Designing a minibinder for a DUF1934 protein

The target is a bacterial DUF1934 domain-containing protein.

Target sequence: MAEKKSINLVISNNQYSEKLIPTGQTYKRVLILEDNIEVTTEGFLYNKGKSMYITYDEVADGGLENTKTIVKLEGEDKLQIRRYGKDDGAGMMDMRLEEGVLNITRYVIPTGNLEMEIYTNKIENSLDEDGFGKISADYKIKMEPYVNLRNKLEIEVKPC

Starting binder: DEEFESEVRNLAEATAYLLKQINPDLDVTVEVTRDEDGKLVVTIRLSDGSYYYFDDANALIQAFLFNYMFGRAFPPRR

Every structure and binding effect described here is computed, and none is measured.

The starting binder is the current lead. On its first helix, Leu11 touches target Leu114 and Pro145, while Tyr17 lies against target Tyr107, Ile109 and Pro110. Is L11Q/Y17F predicted to bind more tightly or more loosely? Far more loosely. No reliable complex emerges, so contacts cannot show which mutation is responsible.

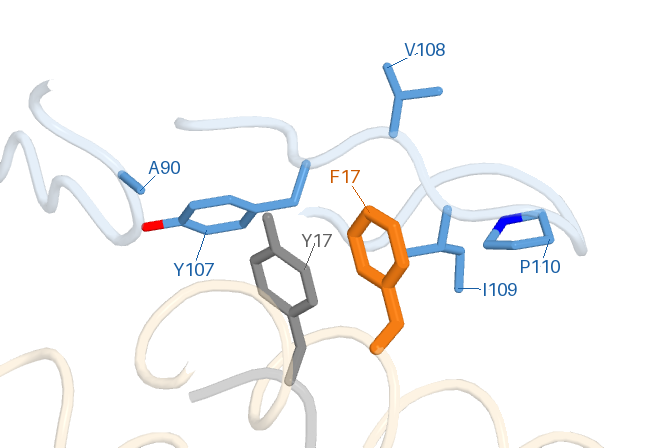
Y17F near target Tyr107, Ile109 and Pro110, with the old side chain gray, the new one orange and target residues blue. Each close-up shows one of several predicted models, with close polar atoms joined by dashes; a bond that most other predictions lack is treated as absent in the text.

Does Y17V, changing only that tyrosine, raise predicted binding? It doesn't; it lowers it. The binder's placement is again uncertain, but valine may be too short to cover the same patch.

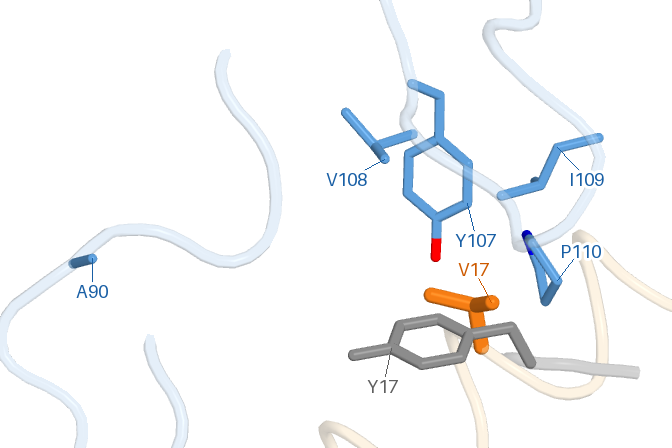
Y17V near target Tyr107, Ile109 and Pro110.

Also on the first helix, Ala14 meets target Ile109 and Leu114, while Ile22 has no steady partner. True or false: A14W/I22R is expected to outperform the current lead? False, it is expected to underperform. Tryptophan may crowd the site, though without a dependable structure neither mutation can be blamed.

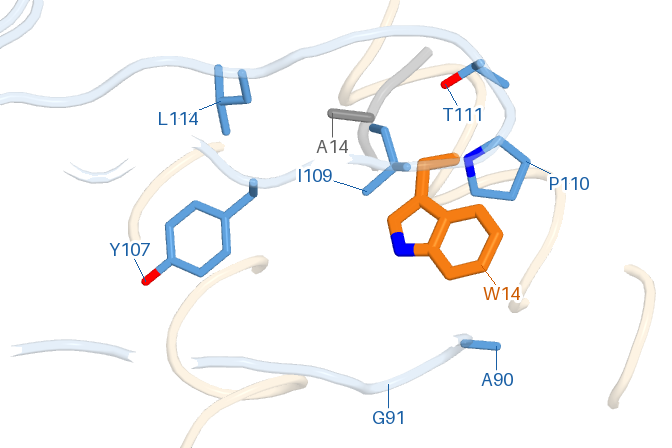
A14W near target Tyr107, Ile109 and Leu114.

Asn58, on the binder's second helix, only grazes target Tyr146 and Leu149. Does N58H tighten or loosen modelled binding? It loosens it. Histidine finds no lasting partner, and binder Asn10 loses its hydrogen bond to the backbone of target Asn113, suggesting that the binder sits differently.

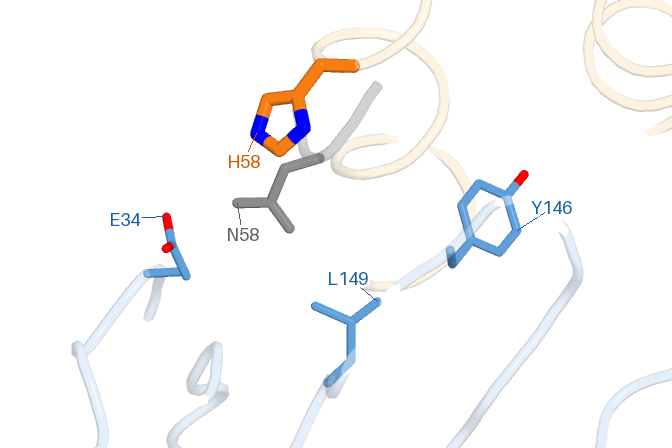
N58H near target Glu34, Tyr146 and Leu149.

First-helix Glu7 sits against target Glu144 and Pro145, and second-helix Ile61 touches target Met143 and Tyr146. Can you say whether E7F/I61F raises predicted binding? It does, and this mutant becomes the current lead. Phe7 meets target Met143, Tyr146 and Val147, while Phe61 reaches target Met116, Ile141, Met143, Val147 and Leu149. Relief of charge repulsion and fuller hydrophobic packing may both contribute.

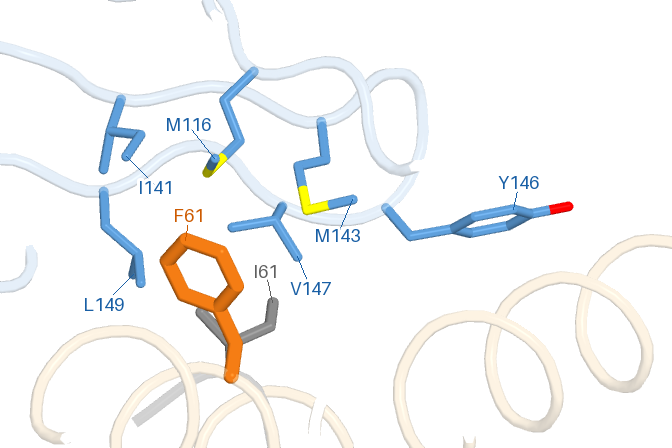
I61F among target Met116, Ile141, Met143, Val147 and Leu149.

Phe64, on the second helix, rests on target Tyr107, Leu114 and Met116. Is it true that F64Y would beat the current lead? No, its predicted binding is far weaker. Tyrosine keeps the first two partners but loses Met116, probably because this hydrophobic site accommodates a hydroxyl poorly.

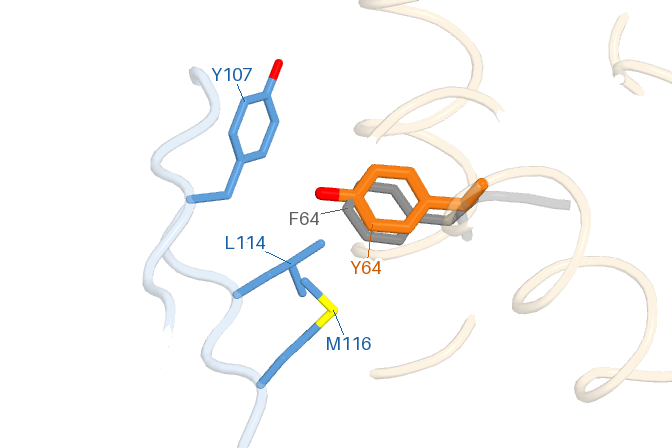
F64Y beside target Tyr107, Leu114 and Met116.

Binder Ala14 faces target Ile109 and Leu114, and second-helix Phe66 leans on target Ile37. Is A14M/F66V expected to hold more tightly or more loosely? More loosely. Met14 adds target Tyr107, Gly112 and Asn113, and Val66 still touches Ile37. These contacts do not explain the decline, though both mutants that enlarge Ala14 fare worse.

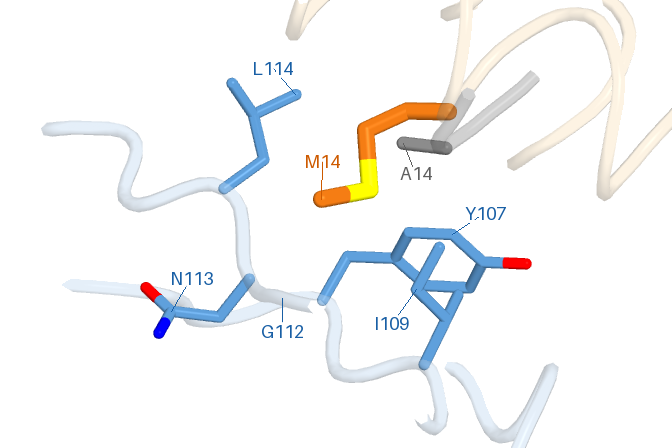
A14M among target Tyr107, Ile109, Gly112, Asn113 and Leu114.

Does F66R, replacing that same ring beside target Ile37, raise computed binding? It does, and the mutation is carried forward. Arg66 keeps the Ile37 contact and forms a salt bridge with target Asp35. Its long carbon stem and positive tip seem suited to a hydrophobic residue neighbouring an acid.

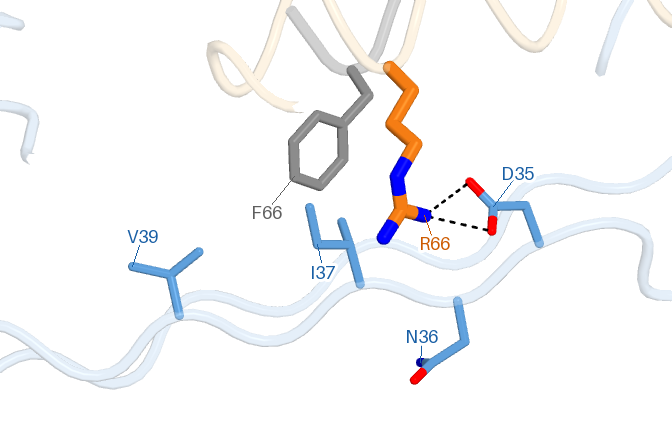
F66R beside target Asp35 and Ile37.

Binder Tyr17 covers target Tyr107, Ile109 and Pro110, and binder Phe64 covers target Tyr107, Leu114 and Met116. True or false: Y17Q/F64I would outperform the current lead? False, it is predicted to underperform. Gln17 retains only Pro110 and adds a hydrogen bond to the target's Thr111 backbone, while Ile64 loses Met116. That bond apparently cannot repay the lost aromatic packing.

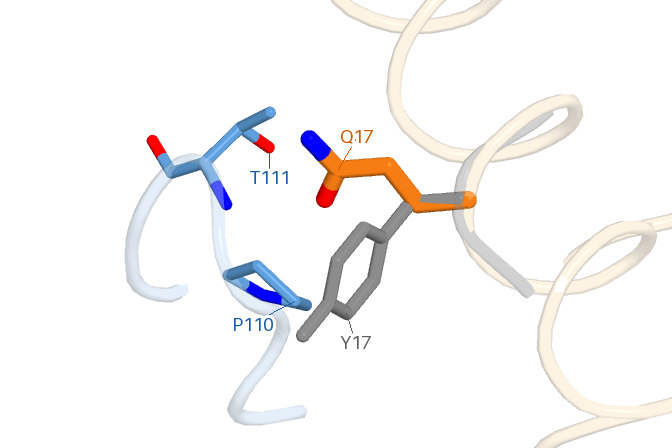
Y17Q near target Pro110 and Thr111, with the old binder laid onto the new pose.

On the first helix, Phe4 touches target Tyr146 and Leu18 touches target Tyr107. Does F4Y/L18D tighten or loosen predicted binding? Neither, so the current lead stays. Both new residues keep those partners, and Asp18 hydrogen-bonds to Tyr107, perhaps offsetting packing lost at binder Ala14 and Tyr17.

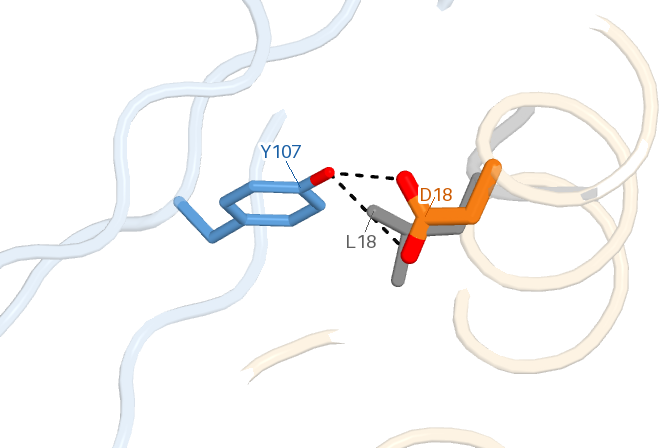
L18D beside target Tyr107.

Binder Phe4 and Phe7 share target Tyr146, with Phe7 also reaching target Met143 and Val147. Does F4Y/F7V raise modelled binding? It doesn't; binding is flat. Val7 loses Val147, but both positions still meet Tyr146, which gains a hydrogen bond with binder Glu3. A smaller hydrophobic residue appears sufficient at position 7.

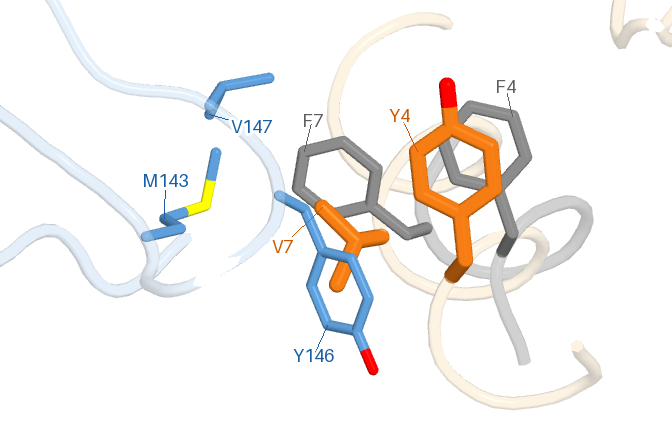
F4Y/F7V near target Met143, Tyr146 and Val147.

F4E puts an acid in place of the ring resting on target Tyr146. Would it outperform the current lead? No, the two are predicted to tie. Glu4 still lies against Tyr146 and makes a backbone hydrogen bond with it, so the ring seems dispensable.

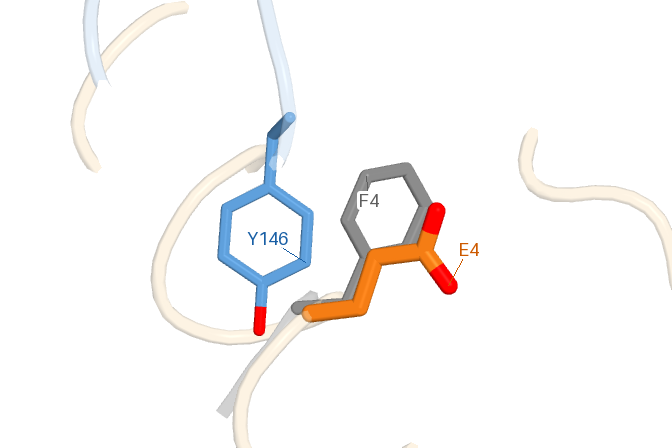
F4E beside target Tyr146.

F4L/N10Q changes that ring again, along with first-helix Asn10, which hydrogen-bonds to the backbone of target Asn113. Is expected binding tighter or looser? Neither; it is about the same. Leu4 keeps target Tyr146, while Gln10 preserves the bond and also touches target Leu114. Each replacement seems to do its predecessor's job.

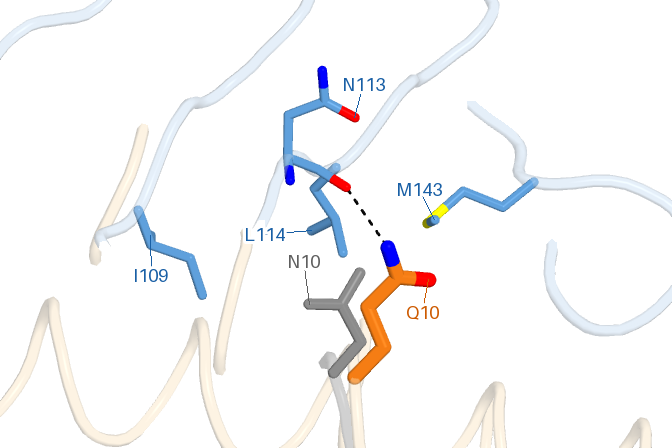
N10Q near target Asn113 and Leu114.

Second-helix Tyr68 nestles among target Met93, Met95, Tyr107 and Met116, hydrogen-bonding to target Thr105 and, through the backbone, Arg83. Nearby, binder Phe70 touches target Asn13 and Ile37. Can you say whether Y68F/F70S raises predicted binding? It doesn't; it lowers it sharply. Phe68 loses Thr105 and Met95, and Ser70 loses Asn13. The missing tyrosine hydroxyl is a plausible cause, although this pair does not isolate it.

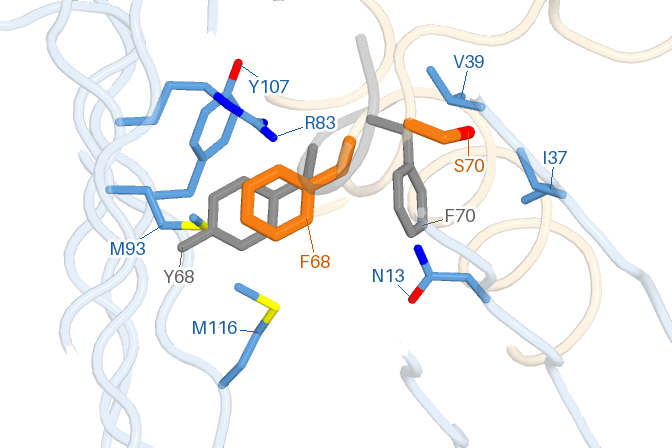
Y68F/F70S among target Asn13, Ile37, Arg83, Met93, Tyr107 and Met116.

In the current lead, Ile22 touches target Leu64, and Phe61 occupies the patch around target Ile141, Met143 and Leu149. True or false: I22F/F61W would bind better? False, the prediction is about a tie, and neither mutation is kept. Phe22 adds a backbone-to-backbone hydrogen bond with target Gly63, and Trp61 trades target Leu149 for Asn148. Larger rings seem to fit without net benefit.

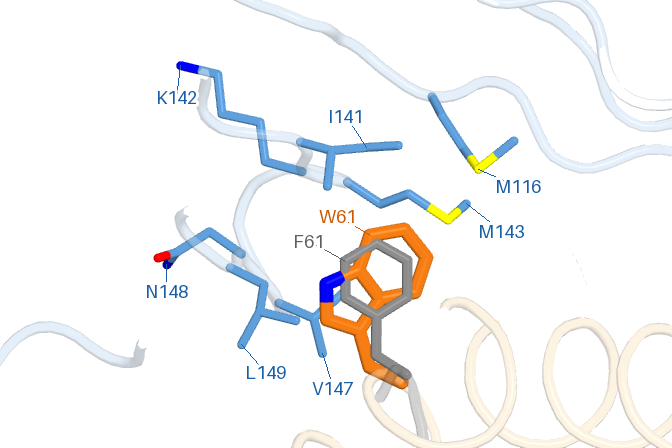
F61W among target Met116, Ile141, Met143, Asn148 and Leu149.

Binder Arg66 pairs with target Asp35, and binder Phe70 meets target Asn13 and Ile37. Is R66K/F70S predicted to bind more tightly or more loosely? Neither; it does about as well. Lys66 preserves the salt bridge, while Ser70 only brushes the target. Tolerance of serine here points toward Y68F as the costlier half of Y68F/F70S.

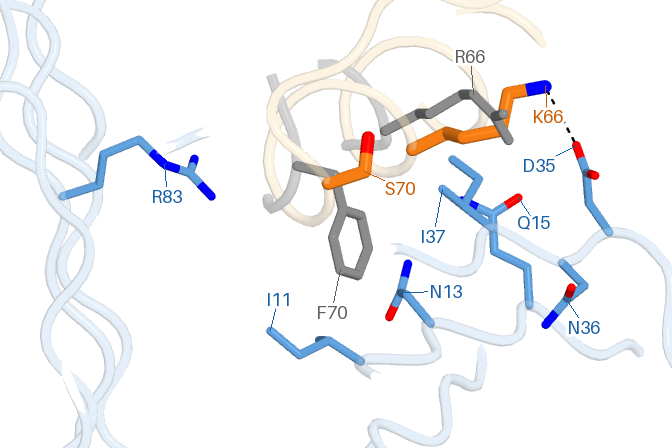
R66K/F70S near target Asn13, Asp35 and Ile37.

E3Y/Y68Q replaces first-helix Glu3, which skims target Tyr146, and the tyrosine that bonds to target Thr105 amid the methionines. Does it raise computed binding? It doesn't; binding falls steeply. Tyr3 finds no steady partner. Gln68 hydrogen-bonds to target Tyr107 but gives up Met95, Met116 and Thr105, suggesting that polarity alone cannot replace tyrosine.

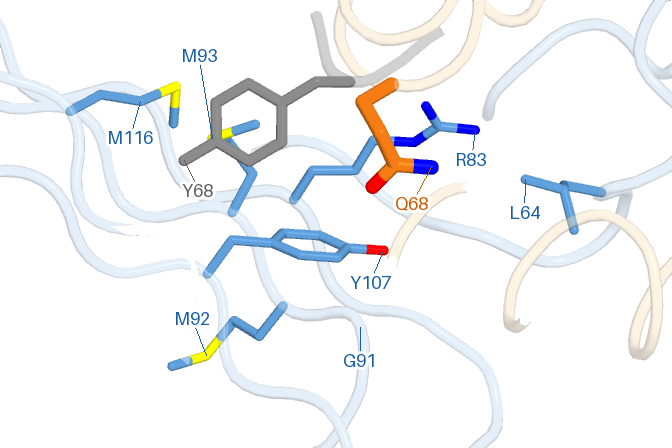
Y68Q among target Arg83, Met93, Tyr107 and Met116.

Binder Phe64 contacts target Tyr107, Leu114 and Met116, and its neighbour Leu65 contacts target Ile141. Is it true that F64E/L65Q would outperform the current lead? No, it is predicted to bind far worse. Glu64 keeps only Tyr107, Gln65 hardly reaches the target, and the first helix sheds contacts too. Polar side chains probably give up water here for little return.

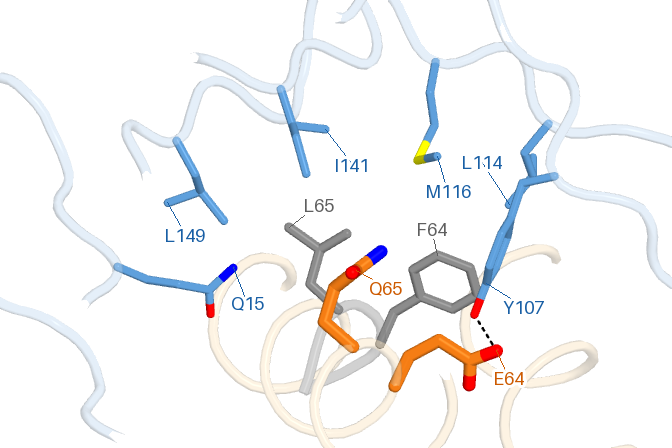
F64E/L65Q near target Tyr107, Leu114, Met116 and Ile141.

First-helix Ser6 has no steady partner, while second-helix Gln62 lies against target Glu34 and Leu149. Is S6R/Q62R predicted to bind more tightly or more loosely? More tightly, and it becomes the current lead. Arg62 keeps both partners, forms a salt bridge with Glu34, and adds packing and a backbone hydrogen bond with target Gln15. Arg6 makes no lasting contact, so position 62 is the likelier source, though neither mutation is tested alone.

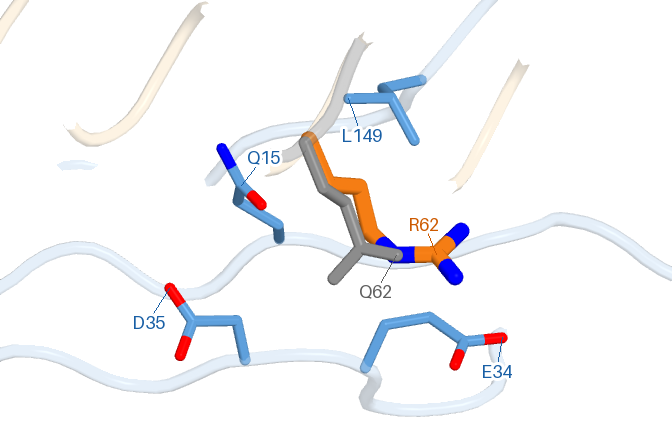
Q62R among target Gln15, Glu34, Asp35 and Leu149.

The best design overall carries S6R/E7F/I61F/Q62R/F66R. Its interface is modelled with confidence, and its predicted binding is far better than that of the starting binder.

Final binder: DEEFERFVRNLAEATAYLLKQINPDLDVTVEVTRDEDGKLVVTIRLSDGSYYYFDDANALFRAFLRNYMFGRAFPPRR

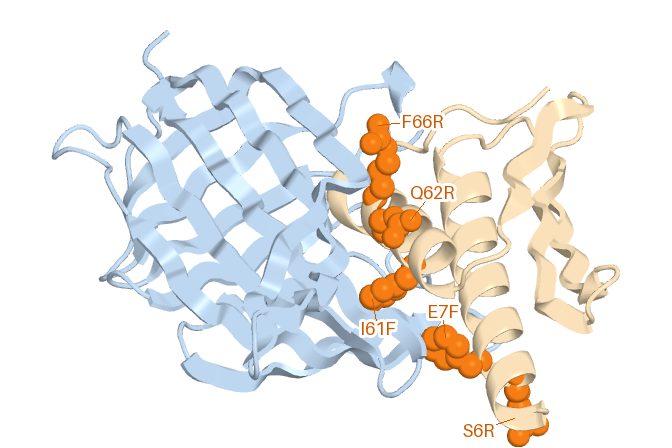
The final complex, with the target pale blue, the binder pale orange and side chains that differ from the start as orange spheres.

The predictions favor a binder whose second helix carries a hydrophobic core. That means a large aromatic at 61 facing target Ile141 and Met143, phenylalanine at 64 facing target Tyr107, Leu114 and Met116, and probably a nonpolar residue at 65. Position 68 appears to need both the ring and the hydroxyl of tyrosine. Beside this core, they favor positive side chains at 62 and 66, paired with target Glu34 and Asp35.

On the binder's first helix, they favor tyrosine at 17 and, less certainly, a hydrophobic residue at 7 and a small one at 14. Position 4 accepts varied chemistry, and 18 and 70 each tolerate a polar replacement in one paired mutant. The changes to avoid are a hydroxyl or charge at 64, loss of tyrosine at 17 or 68, histidine at 58, and probably bulk at 14 or an acid at 7 beside target Glu144.